Side-chain substitutions in a nanobody modelled against SatD

A helical glutamate stood out in the modelled binding site on the target, a SatD family protein from Sulfitobacter. Although it carried a charge, its next neighbour in the chain was an isoleucine, so the nanobody facing it met acidic and hydrophobic surface side by side.

The target sequence was: METWAIFTGDIVNSSAMSRGELSAAFDRLAEAAEIIAAWQDAPTRLTRFRGDGWQLSVRPTLTFRAAMVLRATVRRGAKTADTRIAIGIGPASLTGSDLADADGEALVASGHALDAMPRDRRLIAPNAPLALQCALPLADRLATGWTMRQAEVAYYMLAPDRPAQAALADSLGLTQQSVQGHVTAAGLDEVFEVCSLLESEEKLE

The starting nanobody sequence was: QLQLVESGGGLVQAGGSMRLSCAASRNIDDYVVGWHRQAPGKQRELVAKIIGIFGIYADSVKGRFTISRDNTKNTVYLQMNSLKVEDTAVYYCAARDFSSDEEYWGQGTQVTVSS

Co-folded model of the target and the binder:
Amino acid sequence: METWAIFTGDIVNSSAMSRGELSAAFDRLAEAAEIIAAWQDAPTRLTRFRGDGWQLSVRPTLTFRAAMVLRATVRRGAKTADTRIAIGIGPASLTGSDLADADGEALVASGHALDAMPRDRRLIAPNAPLALQCALPLADRLATGWTMRQAEVAYYMLAPDRPAQAALADSLGLTQQSVQGHVTAAGLDEVFEVCSLLESEEKLE
Amino acid sequence: QLQLVESGGGLVQAGGSMRLSCAASRNIDDYVVGWHRQAPGKQRELVAKIIGIFGIYADSVKGRFTISRDNTKNTVYLQMNSLKVEDTAVYYCAARDFSSDEEYWGQGTQVTVSS
């Protein structure tokens, strides 16, 4: 049984959202899931459940980057949009096109973590390696504070093959100076550094 | 129902450039759109795809090909530079909705690279 990071989440305040707003949030999640699948060279098996719930699978080394991208893609969609994400890392048997029939410790852990998530948190991984557990509270606070524009810049700049800021600026109808301002205000250089540390071949306990 | 029409193919000398276009019959914002190619006697293979503004490329074309989109024209482009004889193939545009398994394919356009 291979080790996976299972992300289990739900949309913040979904009962207050229109059907169109909720659908748009899931479309953005689906786009992000396709991008993560490309980065990890494996499907995420994005699965929806219980109206606003969702799950997907990530290779453990990309856990932090994927978490930040998923927060970014939801937060870029509307001023109040966000998602909670609880992460379980461990053995999982992934056999279908989605996670409906998936089994393993990682799925159980991620579901229990979501159920137990403190009210003021939106990102946790209680059974993750210590380095990730240390990074997540601070990253969570940072992501919760992103404006829509900061989240949009984060969404694109978190790619492992990060686009040039000038190219992103052209794509978004912004100046390069504006993109740099958002990178700085969103704390993305610090996020990139954490990604680099967690994704290095050096193992941390 | 989504329809895709490829254009821009033809004959080009090795080292040359060519741009393919894939015009969609309606908005494609929520689709993964890509180019695949099939050379004689070979299986169809992914060349490049675009998800939002992210381009993703097969190793054989990285640095030479660029995928882009213009959502105001519902069109995806493949700019092909430094063409090689090995790039000779029928090039197909394909689109898949992020939320479903439905795929839509164009009829293809021939690209022939002569030495």
């Amino acid at each position: 049984m291979e080790t996976w990071a299972i992300f289990t989440g739900d949309i913040v305040n979904s009962s207050a959202m229109s059907r169109g707003e909720l659908s748009a949030a899931f479309d953005r999640l689906a786009e992000a899931a396709e991008i993560i699948a490309a980065w990890q060279d494996a499907p995420t098996r994005l699965t929806r459940f219980r109206g606003d719930g969702w799950q997907l699978s990530v290779r453990p080394t990309l856990t932090f980057r994927a978490a930040m991208v998923l927060r970014a893609t939801v937060r870029r969609g509307a001023k109040t949009a966000d998602t909670r994400i609880a992460i379980g890392i461990g053995p999982a048997s992934l056999t279908g096109s989605d996670l409906a029939d998936a089994d393993g410790e990682a799925l159980v852990a991620s579901g229990h973590a979501l159920d137990a998530m403190p009210r003021d948190r939106r990102l946790i991984a209680p059974n993750a390696p210590l380095a990730l557990q240390c990074a997540l509270p601070l990253a969570d606070r940072l992501a919760t504070g992103w404006t829509m524009r900061q989240a949009e810049v984060a969404y694109y700049m978190l790619a492992p093959d990060r686009p040039a800021q000038a190219a992103l600026a052209d794509s978004l109808g912004l100046t390069q100076q504006s993109v740099q301002g958002h990178v700085t205000a969103a704390g993305l250089d610090e996020v990139f550094e954490v990604c680099s540390l967690l994704e290095s071949e050096e193992k941390l306990e | 129902q989504l329809q895709l029409v490829e254009s821009g193919g033809g004959l080009v000398q090795a080292g040359g450039s060519m741009r393919l276009s894939c015009a969609a019959s309606r908005n494609i914002d929520d689709y993964v759109v890509g180019w695949h190619r099939q050379a004689p006697g070979k299986q169809r293979e992914l060349v490049a795809k675009i998800i939002g503004i992210f381009g993703i490329y097969a190793d054989s074309v990285k640095g030479r090909f660029t995928i882009s989109r213009d959502n105001t024209k519902n069109t995806v482009y493949l700019q092909m530079n430094s063409l090689k004889v090995e790039d000779t193939a029928v090039y197909y545009c394909a689109a898949r909705d992020f939320s479903s398994d439905e795929e839509y394919w164009g009829q293809g356009t021939q690209v022939t690279v002569s030495s």

All the structures and binding outcomes described here were computed, and none was measured. Residues are numbered sequentially along each chain, not by an antibody scheme.

The glutamate was target E34, on a helical stretch with D27, A30, E31, I35, A38 and W39, and target Y155 and Y156 lay nearby. The binder approached with D30 and V32 from its CDR1 loop, I51, I53, F54 and I56 from CDR2, and R96, F98 and S99 from CDR3. Each candidate carried a substitution made on the best design so far, called the parent, and was compared with it.

Relative to the parent, R96D made the nanobody a far poorer predicted binder. In CDR3, R96 had formed a salt bridge with target E34, and with aspartate there the complex could not be modelled reliably. Reversing the charge probably turned an attraction into a repulsion. The starting design remained the parent.

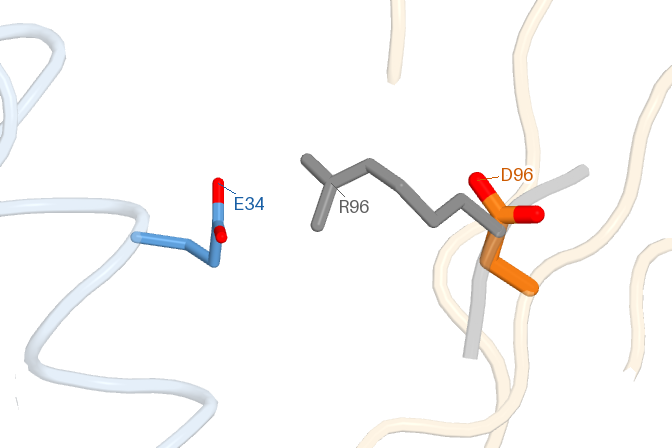
R96D is shown beside target E34, with the old side chain in gray, the new one in orange and the target in blue. Throughout, dashed lines are the polar contacts of just the one model drawn; some don't hold up in repeat predictions, and the text doesn't count them.

The bottom line on S99D was poorer predicted binding. This CDR3 serine had made a hydrogen bond to target D27, whereas the candidate had no dependable placement on the target. An aspartate would bring a negative charge toward D27 and remove a hydrogen-bond donor, either of which could account for the loss. Serine stayed.

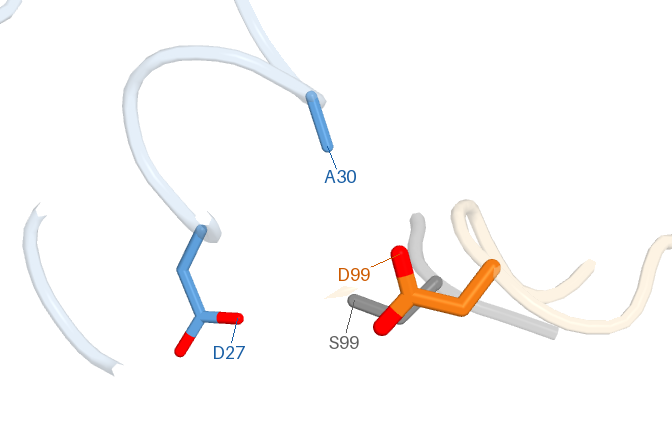
S99D is shown with target D27 and A30.

When the binder was modified through G52E, its computed affinity fell. The CDR2 glycine had only grazed target E31, and the position of its replacement was uncertain. A glutamate plausibly added both bulk and like charge near that acidic residue, and the substitution was dropped.

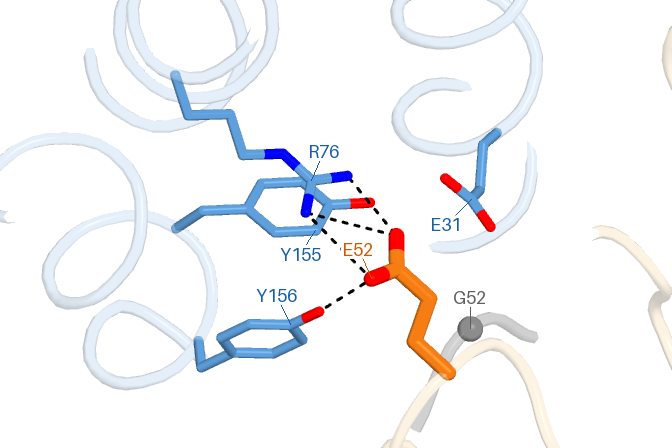
G52E is shown with target E31, R76, Y155 and Y156.

With D30K, the nanobody was predicted to bind far more tightly. In CDR1, D30 had sat close to the like charge of target D27, while the lysine lay against D27 and formed a salt bridge with it. Exchanging repulsion for attraction probably explained the gain, which came even though binder I53 lost its contact with target S171. This candidate became the parent.

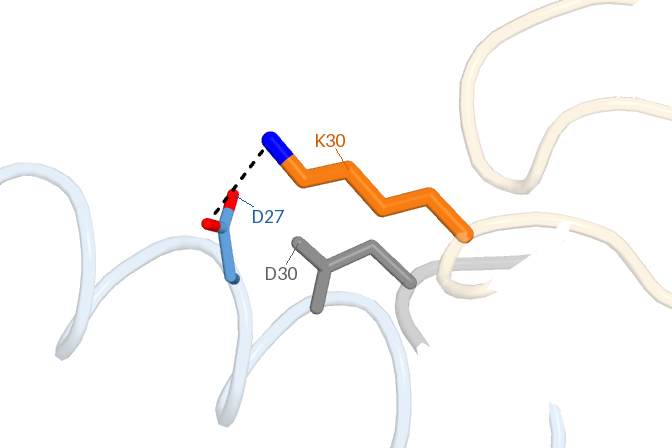
D30K is shown with target D27.

I53H made predicted binding weaker. The CDR2 isoleucine had rested against target Y156, and so did the histidine, so the contacts alone did not explain the result. A polar imidazole may simply have been a poorer partner for the tyrosine ring than a hydrocarbon side chain. Isoleucine was retained.

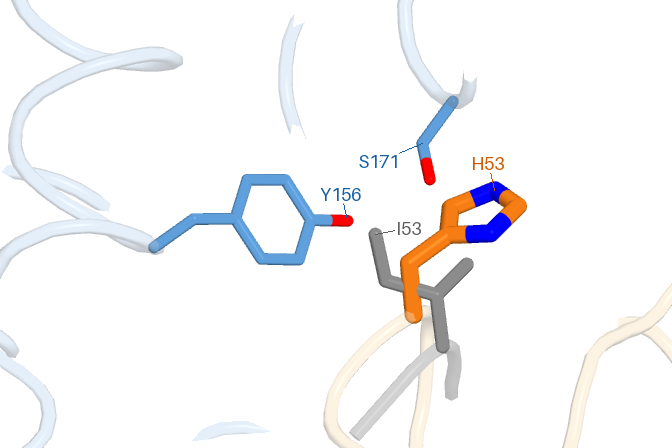
I53H is shown with target Y156 and S171.

As for F98K, it greatly weakened the computed affinity and was discarded. The CDR3 phenylalanine had lain across target A30, E31 and E34, but the lysine candidate gave no trustworthy model of the complex. A positive charge might look attractive beside glutamates, yet their side chains also have nonpolar stems. The ring probably covered these and the alanine in a way that a flexible, charged chain could not.

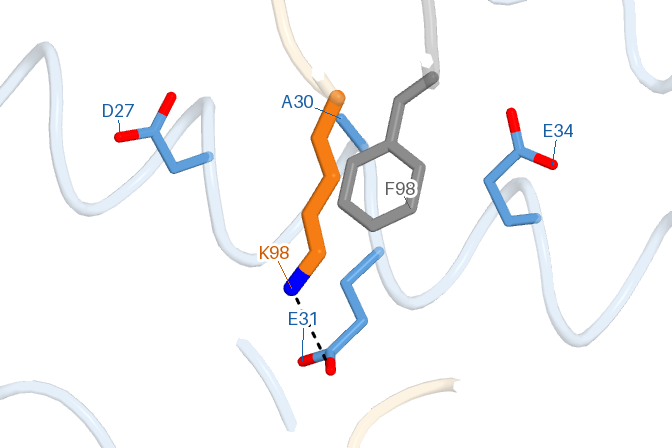
F98K is shown with target D27, A30, E31 and E34.

Compared with the parent, I51W gave a much poorer predicted binder. In CDR2, I51 had fitted against target E34 and I35, and with tryptophan the binding arrangement became uncertain. Both side chains are hydrophobic, so the likelier problem was the size and shape of the rigid indole. The parent was unchanged.

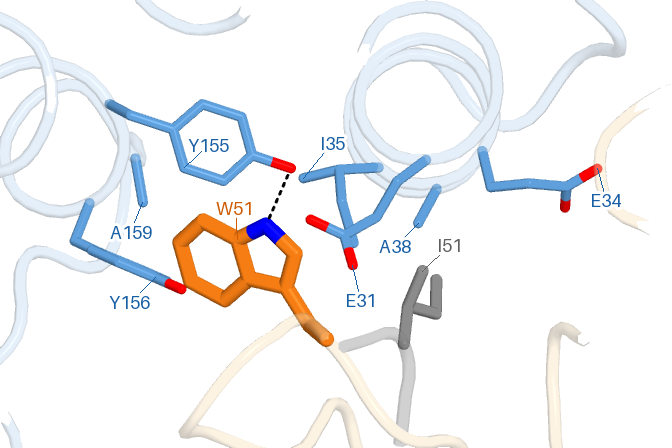
I51W is shown with nearby target residues, including E31, E34, I35 and A38.

For F98L, the upshot was poorer predicted binding. Leucine kept this CDR3 position in contact with target E31 and E34 but no longer reached A30. The loss was milder than with lysine, which suggested that nonpolar character supplied part of what the position needed and the broad ring supplied more. F98 stayed.

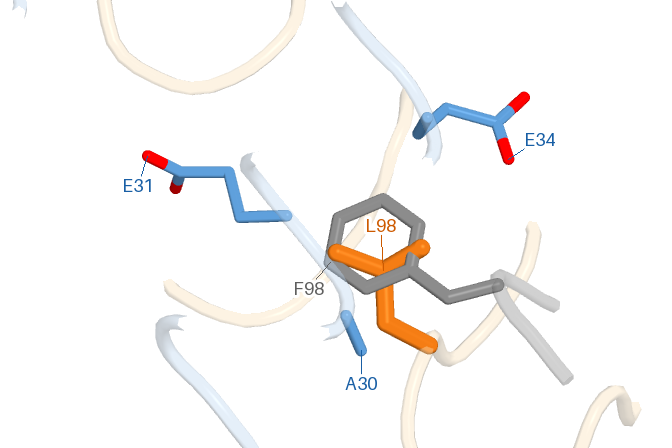
F98L is shown with target A30, E31 and E34.

The binder was altered through F54H, and its modelled affinity fell. The CDR2 phenylalanine had touched target I35, Y155, Y156 and A159, and histidine kept all of these except A159. Its greater polarity may have suited this largely hydrophobic patch poorly. The substitution was not carried forward.

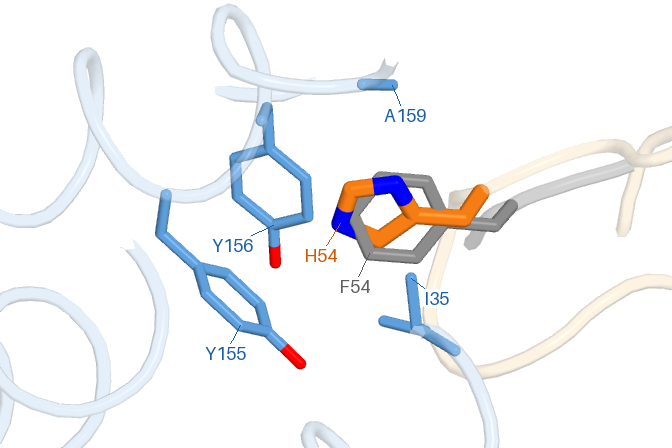
F54H is shown with target I35, Y155, Y156 and A159.

With F54Y, the nanobody was expected to bind about as tightly as the parent. Tyrosine kept the contacts with target I35 and A159, gave up Y155 and Y156, and instead leaned on W39 and formed a hydrogen bond with it. The gains and losses apparently balanced, a reminder that a new hydrogen bond need not improve a design. The parent stood.

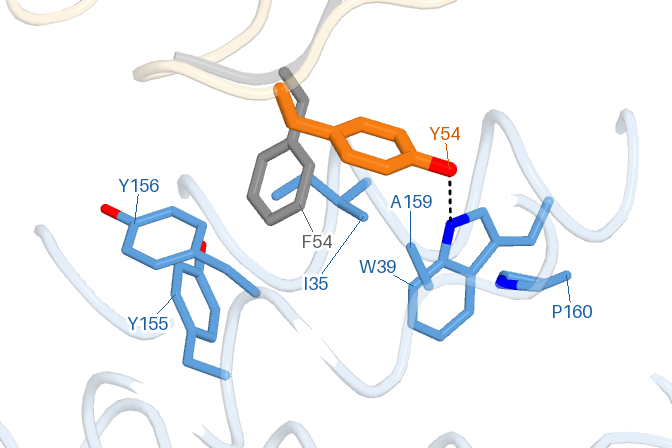
F54Y is shown with target I35, W39, Y155, Y156, A159 and P160.

V32N made predicted binding much weaker. The CDR1 valine had sat against target E34, and the asparagine candidate could not be placed with confidence. Asparagine is similar in size, but its amide is costly to remove from water unless it finds hydrogen-bond partners, which it may have lacked here. Valine was kept.

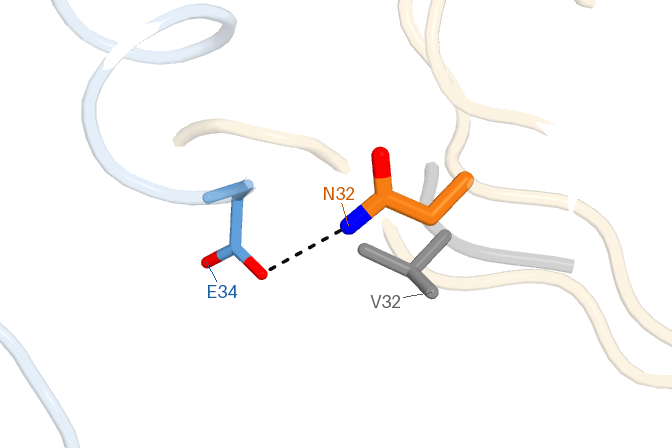
V32N is shown with target E34.

In the case of I56F, computed affinity improved. The CDR2 isoleucine had contacted target A38, and phenylalanine held that contact while extending to W39. The larger aromatic side chain probably covered more hydrophobic surface at this end of the site. The candidate, carrying D30K+I56F, became the parent.

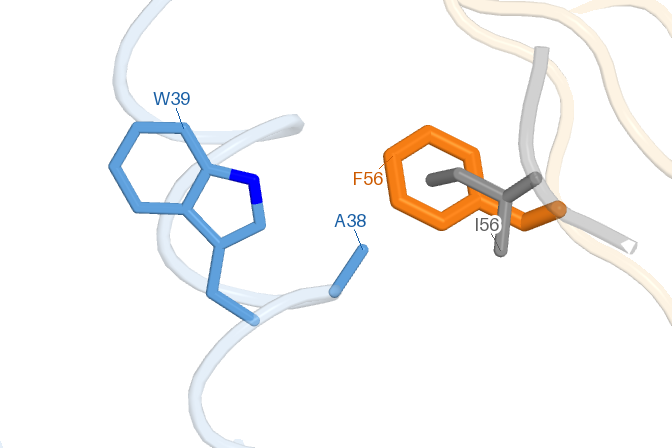
I56F is shown with target A38 and W39.

Relative to that parent, D97E made the nanobody a better predicted binder. The CDR3 aspartate had no consistent contact with the target, and the glutamate only brushed E34, which hardly explained the gain. However, binder S99 acquired a backbone hydrogen bond to target E34, so the longer side chain may have acted indirectly by adjusting the loop. D97E was carried forward.

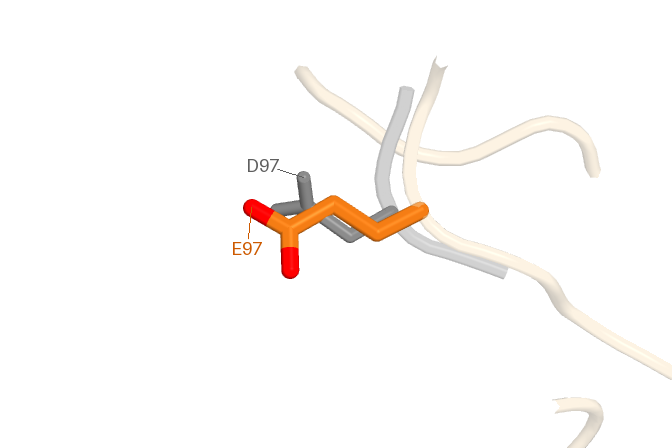
D97E is shown alone, with no target residue close enough to be drawn.

The verdict on D101E was that predicted binding was essentially unaffected. The CDR3 aspartate had made only glancing contact with target S97, whereas glutamate settled against it and formed a hydrogen bond. S97 lay in a loop, where such a bond may have gained little over bonds to water. The parent kept D101.

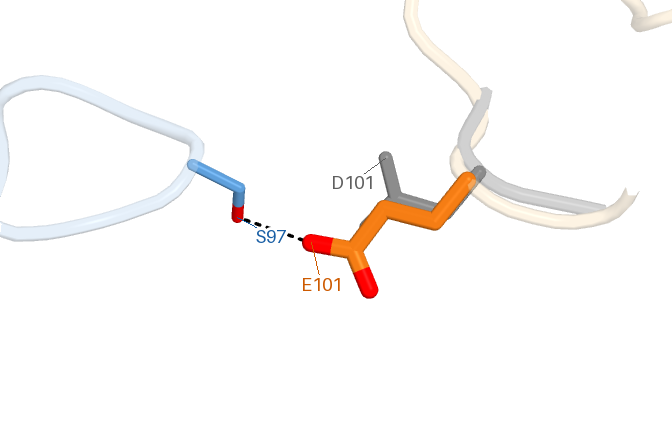
D101E is shown with target S97.

When I51H was introduced, computed affinity fell sharply. The isoleucine's contacts with target E34 and I35 gave way to a complex with no reliable geometry. Together with the tryptophan result, this suggested that this CDR2 position suited a branched aliphatic side chain better than a flat ring bearing a polar group. I51 remained.

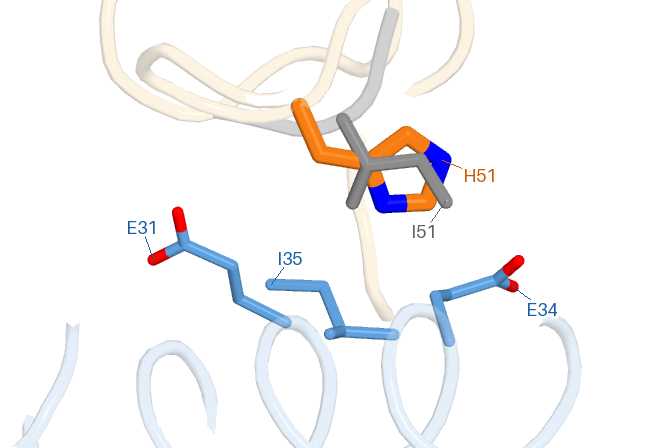
I51H is shown with target E31, E34 and I35.

With F54V, the nanobody was predicted to bind more tightly. Valine kept this CDR2 position against target I35 and Y156 while losing Y155 and A159, so the contacts did not account for the improvement. Since histidine had fared worse than phenylalanine and tyrosine about the same, one reading was that the position needed no ring and accommodated a compact nonpolar group more easily. The substitution was kept.

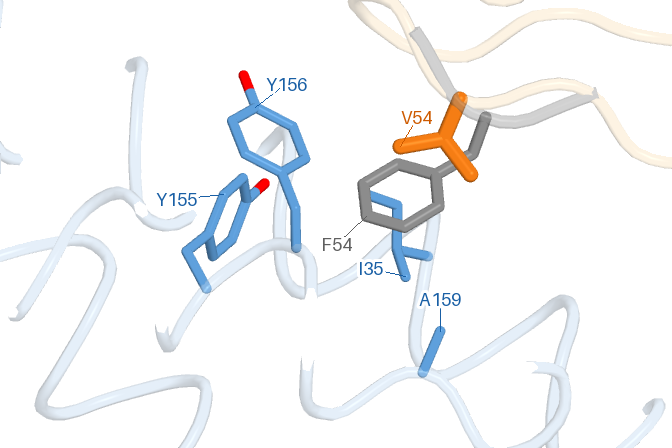
F54V is shown with target I35, Y155, Y156 and A159.

The best design in the series carried D30K+F54V+I56F+D97E. Its predicted binding was far better than that of the starting nanobody, and its interface was modelled with confidence.

Its sequence was: QLQLVESGGGLVQAGGSMRLSCAASRNIDKYVVGWHRQAPGKQRELVAKIIGIVGFYADSVKGRFTISRDNTKNTVYLQMNSLKVEDTAVYYCAAREFSSDEEYWGQGTQVTVSS

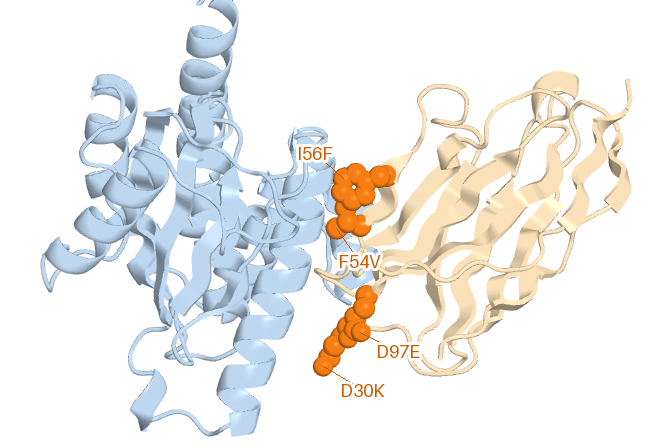
The whole final complex is shown with the target in pale blue, the binder in pale orange and the side chains that differ from the start as orange spheres.

Overall, the predictions favored a binder that met the target's acidic helix with well-placed positive charges, K30 opposite target D27 and R96 opposite target E34. Around E34 they favored nonpolar binder side chains: a small valine at 32, a branched isoleucine at 51 and a broad phenylalanine at 98. In CDR3, glutamate was preferred to aspartate at 97, perhaps because it helped binder S99 form its backbone hydrogen bond to E34.

On the hydrophobic side of the site, the predictions favored binder I53 against target Y156, a compact V54 against I35 and Y156, and an aromatic F56 across I35, A38 and W39. Extra hydrogen bonds from binder positions 54 and 101 brought no clear predicted benefit. The choices to avoid in the binder were acidic residues at 30, 52, 96 and 99, tryptophan or histidine at 51, asparagine at 32, histidine at 53 or 54, and lysine or leucine in place of the ring at 98.